The target is a TNT domain-containing protein from Weeksellaceae.

Target sequence: MDRFGSGFGKYFSPKGTPMNMRALPPGNLGDYNAFRVVKPFEVQSSTIAPAFGQTGLGKQFLSPVNMNTLLKRGIIVPIP

Starting minibinder: GPSFDVGDKVGAARLRRYEILKGLPPKPVTVEENPPPYDPEDVKLLLEKMKNAPPEKAAEAAAVEAAALKLVQ

All structures and binding outcomes here are computed predictions, and none has been measured.

## Step 1: G11V

We begin with binder G11, which only grazes target Y11 and Q60. Predicted binding after G11V remains comparable, so the starting design stays our baseline, the best design so far. Valine rests against target Y11, apparently adding little.

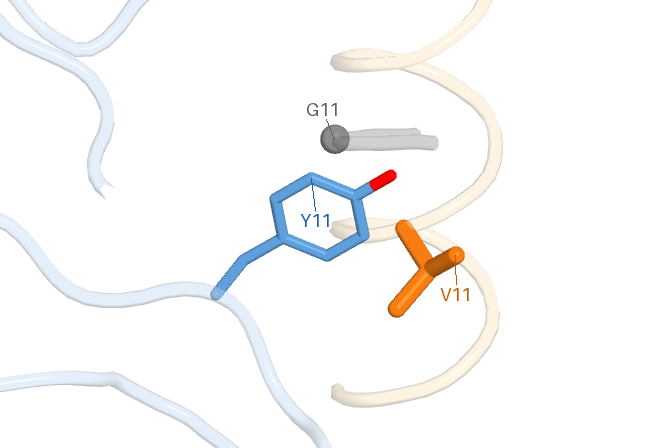
G11V beside target Y11, with the old binder laid onto the new pose, the old side chain gray, the new orange and the target blue. Dashes in these pictures mark polar contacts in a single prediction; a bond that most other predictions lack is treated as absent in the text.

## Step 2: A67F

Binder A67, in the third helix, sits against target T55 and L57. For binding, A67F is predicted to be detrimental, and we keep alanine. The variant cannot be placed reliably; perhaps the ring is too bulky here.

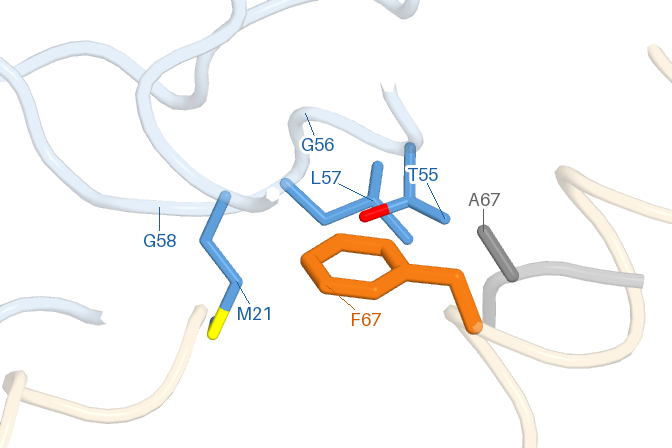
A67F laid onto the earlier pose, near target M21, T55 and L57.

## Step 3: V29E/E33G

Binder V29 pairs its strand backbone with target V43 and touches S45, while binder E33, in a loop, has no stable partner. Against the baseline, V29E/E33G wins on predicted affinity, and both substitutions carry forward. E29 keeps the pairing, adding a hydrogen bond to target S45 and a salt bridge to K59. G33 just brushes target V37. Those polar contacts are tempting explanations, but we cannot credit either substitution alone.

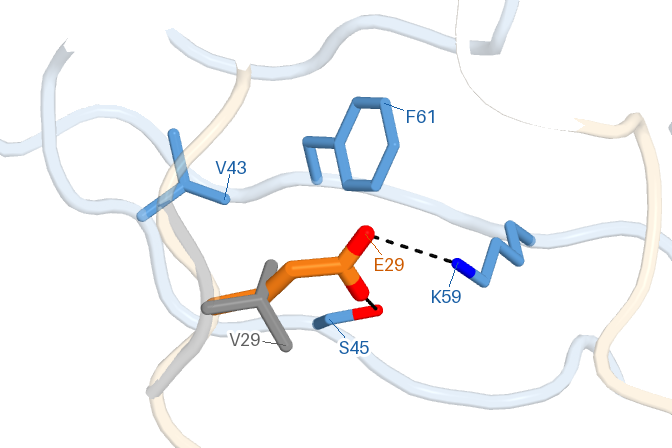
V29E with target V43, S45, K59 and F61.

## Step 4: P28K

Next door, binder P28 lies against target E42. Predicted binding after P28K improves, giving a new baseline. Lysine still touches E42, without a modelled salt bridge, and binder P26 now meets target Q44. Proline constrains the backbone, so removing it may let the strand settle better.

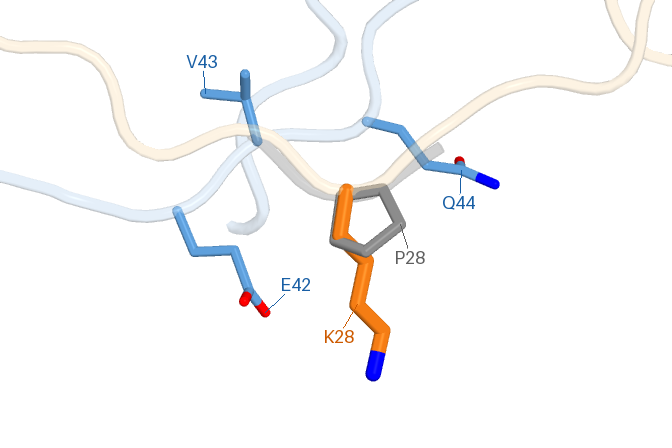
P28K with target E42, V43 and Q44.

## Step 5: K27N/P35F

Binder K27 pairs backbones with target S45, and binder P35 leans on target F61. K27N/P35F is predicted to be strongly detrimental to binding, and we drop it. There is no trustworthy pose to inspect. Asparagine may weaken the strand, or phenylalanine may crowd the loop.

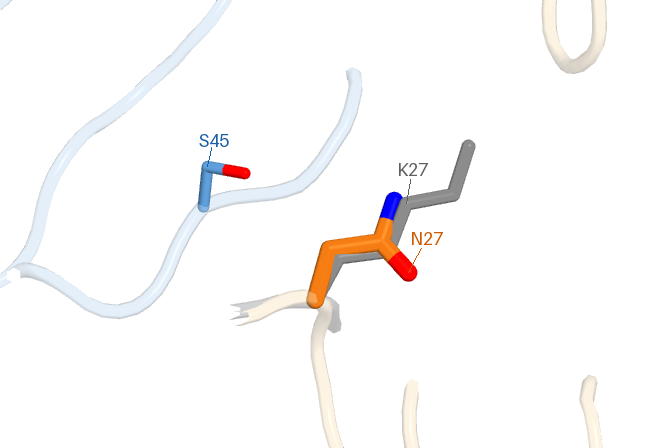
K27N beside target S45.

## Step 6: K22S/Y38E

Binder K22, in the first helix, makes no lasting target contact, and binder Y38 touches target M21 from a loop. Against the baseline, K22S/Y38E wins on predicted affinity by a wide margin, and we keep both. S22 has no regular partner either, and E38 still touches M21. Elsewhere, binder D5 and R14 gain hydrogen bonds to target G9 and Q60 respectively, while other contacts disappear. The local contacts don't explain so large a gain.

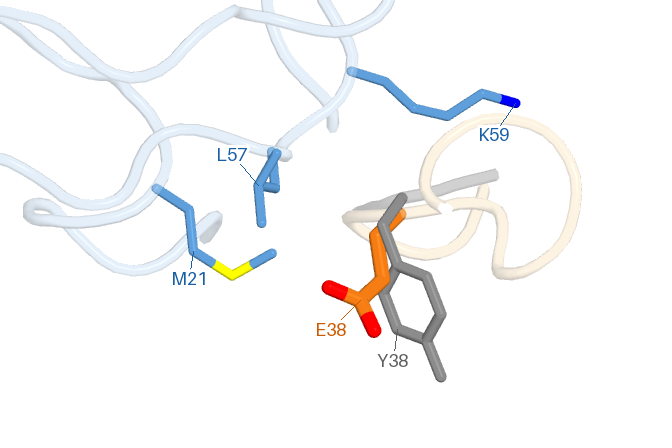
Y38E with target M21, L57 and K59.

## Step 7: E65F

Binder E65, in the third helix, lies against target A51 and F52 and hydrogen-bonds to the F52 backbone. Predicted binding after E65F deteriorates, so glutamate stays. The ring touches the same residues but cannot make that bond, and binder L69 loses target P26. Either loss could account for the decline.

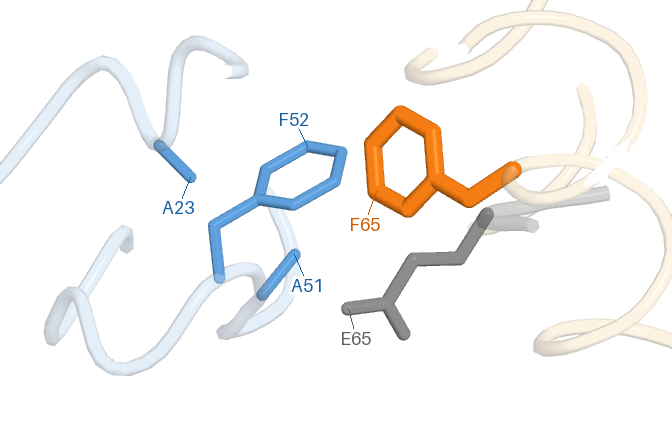
E65F with target A23, A51 and F52.

## Step 8: K28N/E32V

Binder K28 touches target E42, and binder E32 touches target P40. For binding, K28N/E32V is predicted to be neutral, and the baseline stands. N28 only skims target V43 and Q44, while V32 keeps the P40 contact. This fits the idea that losing proline at 28 matters more than gaining a charge.

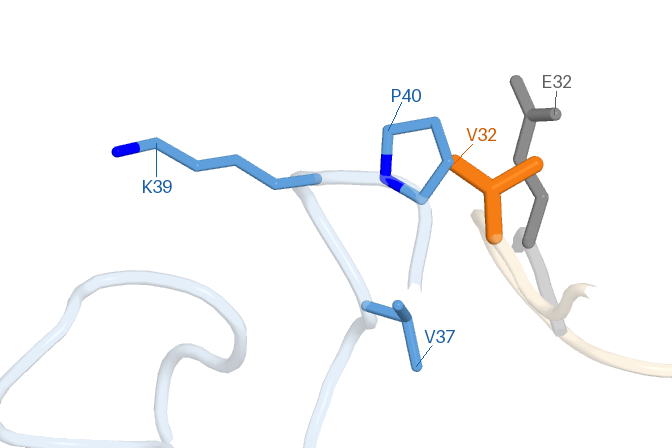
E32V with target V37, K39 and P40.

## Step 9: R14Q/T30I

Binder R14 hydrogen-bonds to target Q60 and the R22 backbone and lies along I48; binder T30 touches target P40. R14Q/T30I ties with the baseline on predicted affinity and is set aside. Q14 keeps target I48 and bonds to the A23 backbone, while I30 spans target P40 to E42. Gains may offset losses.

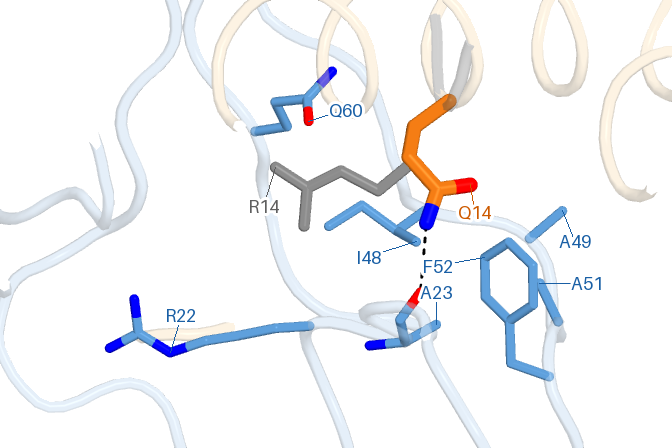
R14Q with target R22, A23, I48 and Q60.

## Step 10: D5S/D42N

Binder D5 forms a salt bridge with target R3 and hydrogen bonds with S6 and G9; binder D42 hardly reaches target T47. Predicted binding after D5S/D42N remains comparable, and we keep neither. S5 disengages, N42 stays marginal, and binder E38 gains hydrogen bonding to T47, which might compensate.

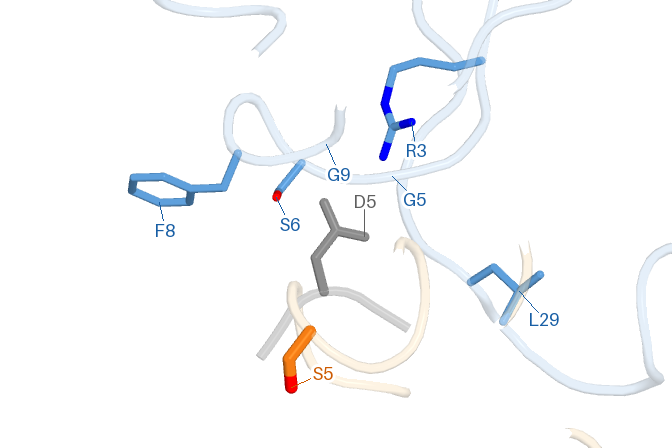
D5S with target R3, S6 and G9.

## Step 11: D5E

Now binder D5, with that same polar network, changes alone. D5E is computed to be neutral for binding, so aspartate stays. The longer side chain holds no steady contact, suggesting that this network contributes less than its appearance implies.

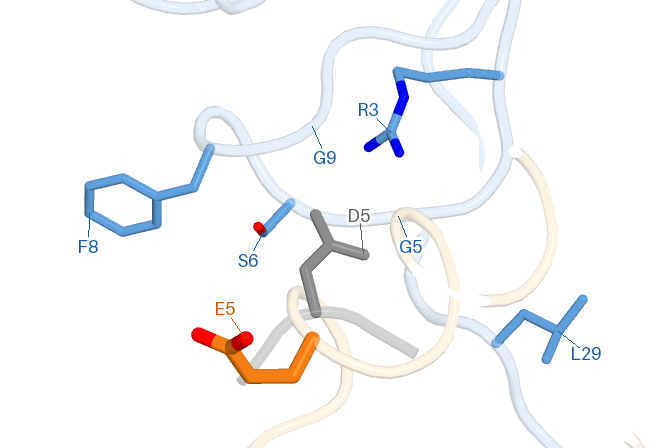
D5E with target R3, S6 and G9.

## Step 12: K28L/E29P

Back on the strand, binder K28 touches target E42, while binder E29 engages target V43, S45 and K59. K28L/E29P ties on predicted affinity, leaving the baseline unchanged. L28 contacts target E42 and Q44. P29 loses the salt bridge and the S45 hydrogen bond but retains backbone bonding to target V43, which may matter more.

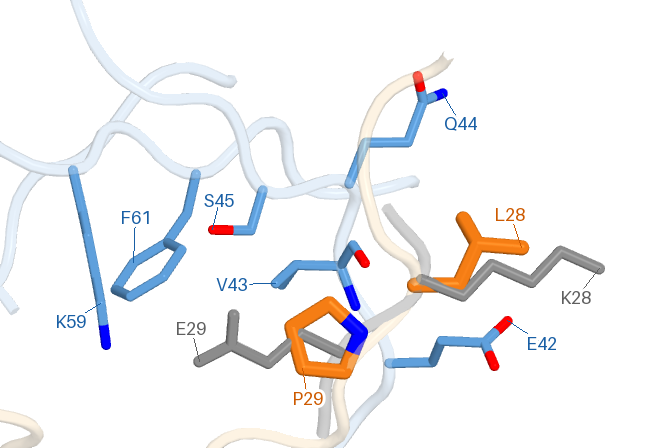
K28L/E29P with target E42, V43, Q44, S45 and K59.

## Step 13: V10I/E38Y

Binder V10 sits against target P25 and L29, and binder E38 against target M21. Predicted binding after V10I/E38Y remains comparable, and neither carries forward. I10 keeps only P25, and Y38 still meets M21. Notice that tyrosine returns without evident cost. That hints at a role for K22S in the earlier gain, although V10I clouds the comparison.

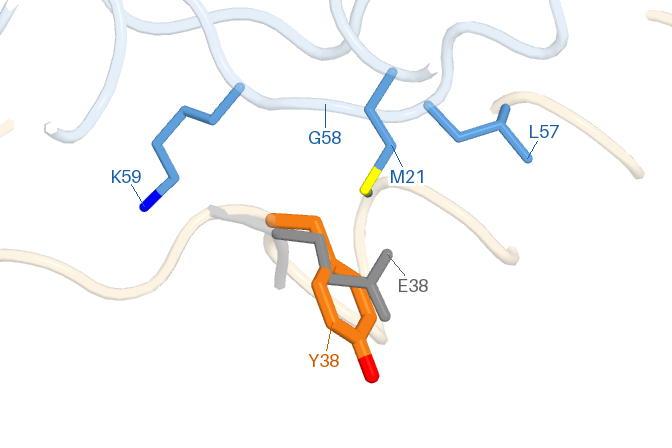
E38Y with target M21, L57 and K59.

## Step 14: V6I

Binder V6, in the first helix, scarcely reaches target L29. For binding, V6I is predicted to be neutral, so valine stays. Isoleucine meets L29 more fully, but binder D5 loses its bond to the target G9 backbone. Extra bulk seems to buy little here.

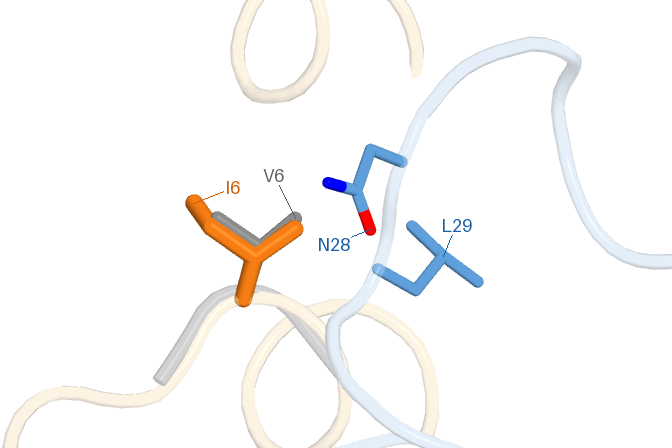
V6I with target N28 and L29.

## Step 15: L46S

Binder L46, in the second helix, rests on target T47 and A49. Against the baseline, L46S ties on modelled affinity and is not kept. Serine gives up A49 but hydrogen-bonds to T47, as binder E38 now does, plausibly trading nonpolar contact for polar.

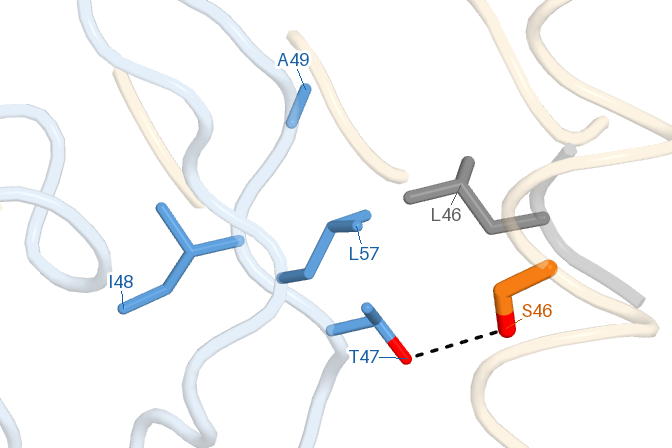
L46S with target T47, I48, A49 and L57.

## Step 16: E29K

Here we reverse the charge of binder E29, the salt-bridge partner of target K59. Predicted binding after E29K remains comparable, and glutamate stays. Lysine puts a like charge near K59, yet preserves the backbone pairing with target V43 and contact with S45. So the salt bridge is probably not what drives the V29E/E33G gain.

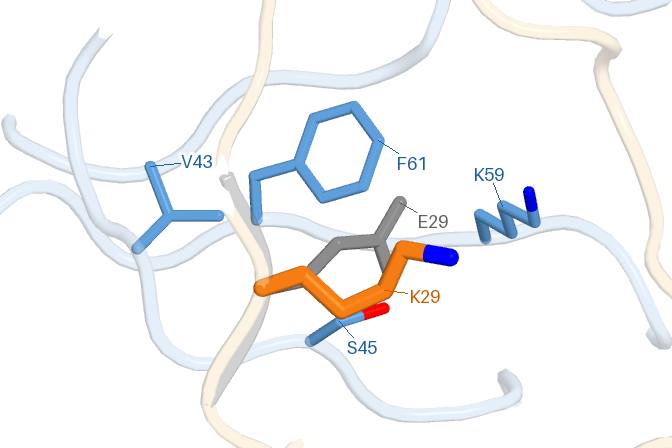
E29K with target V43, S45 and K59.

## Step 17: L15T/A68K

Binder L15 lies against target Y11, and binder A68 lightly touches target F52. L15T/A68K is predicted to be severely detrimental to binding, and we discard it. T15 hydrogen-bonds to target Q60 instead of covering Y11, and K68 finds no stable partner. Lost hydrophobic contact, a weaker helix or an awkward charge could be responsible; we cannot separate the substitutions.

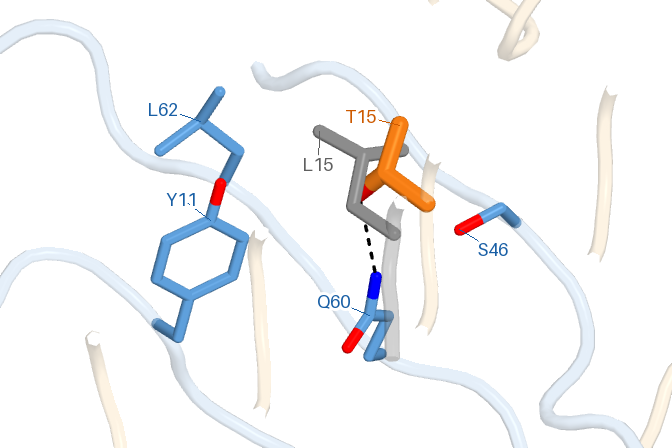
L15T with target Y11, S46, Q60 and L62.

## Step 18: A12V/P37I

Binder A12 touches target Y11, while binder P37 touches target T17 and P18 and pairs backbones with K59. A12V/P37I ties on predicted affinity, so the baseline holds. Those contacts survive and I37 also reaches target M21, while hydrogen bonds elsewhere come and go. Both sites appear to tolerate larger side chains.

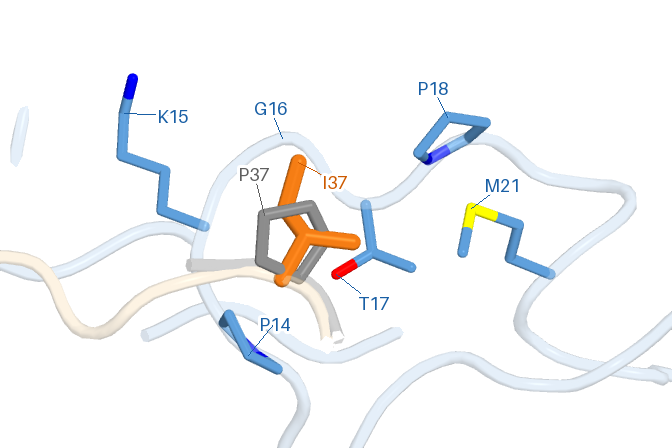
P37I with target T17, P18 and M21.

## Step 19: V31L

Binder V31 nestles among target M1, V37, F41, V43 and F61, pairing backbones with F41. For binding, V31L is predicted to be neutral, and we keep valine. Leucine loses M1 and V37 but retains the pairing and the other hydrophobic contacts, which seem sufficient.

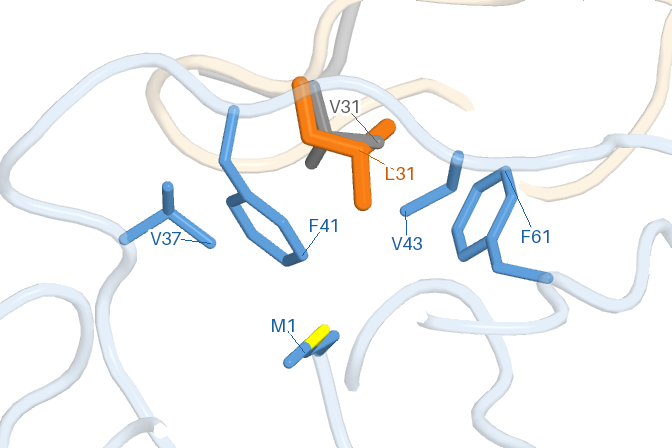
V31L with target M1, V37, F41, V43 and F61.

## What this target wants

The best design carries K22S/P28K/V29E/E33G/Y38E. Its interface is confidently modelled, and it is predicted to bind far better than the start.

Final sequence: GPSFDVGDKVGAARLRRYEILSGLPPKKETVEGNPPPEDPEDVKLLLEKMKNAPPEKAAEAAAVEAAALKLVQ

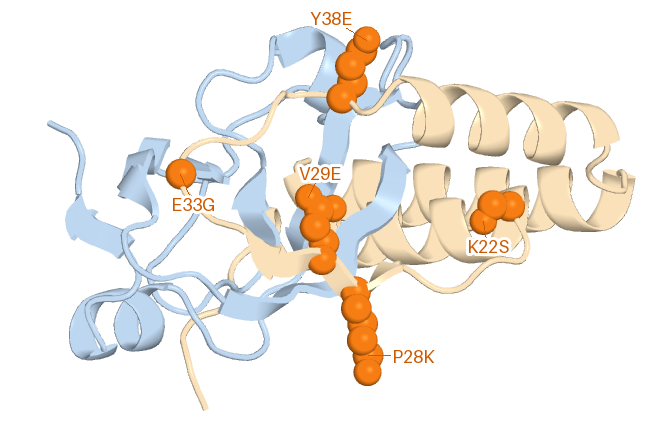
The final complex, with the target pale blue, the binder pale orange and side chains that differ from the start as orange spheres.

So what do the predictions favor? First, a binder strand whose backbone at 27, 29 and 31 pairs with target S45, V43 and F41. They favor lysine over proline at binder 28, the only substitution to bring a gain on its own, though asparagine and leucine also pass in paired substitutions. Valine or leucine suits the hydrophobic patch around binder 31, while charge at 29 matters little. In the following loop, binder P35 meets target F61, and proline or isoleucine at 37 preserves the backbone bond to target K59.

Second, they favor helices that cover the target's aromatic residues: binder L15 against target Y11, and binder E65 against target F52, with a side chain able to hydrogen-bond to its backbone. Binder D8 retains a salt bridge to target R3, though its importance is untested, while the polar network of binder D5 looks dispensable. K22S/Y38E is worth keeping, even without a clear mechanism.

Finally, the predictions favor keeping binder 67 small, and avoiding phenylalanine at 65 or 67 and the pairs K27N/P35F and L15T/A68K.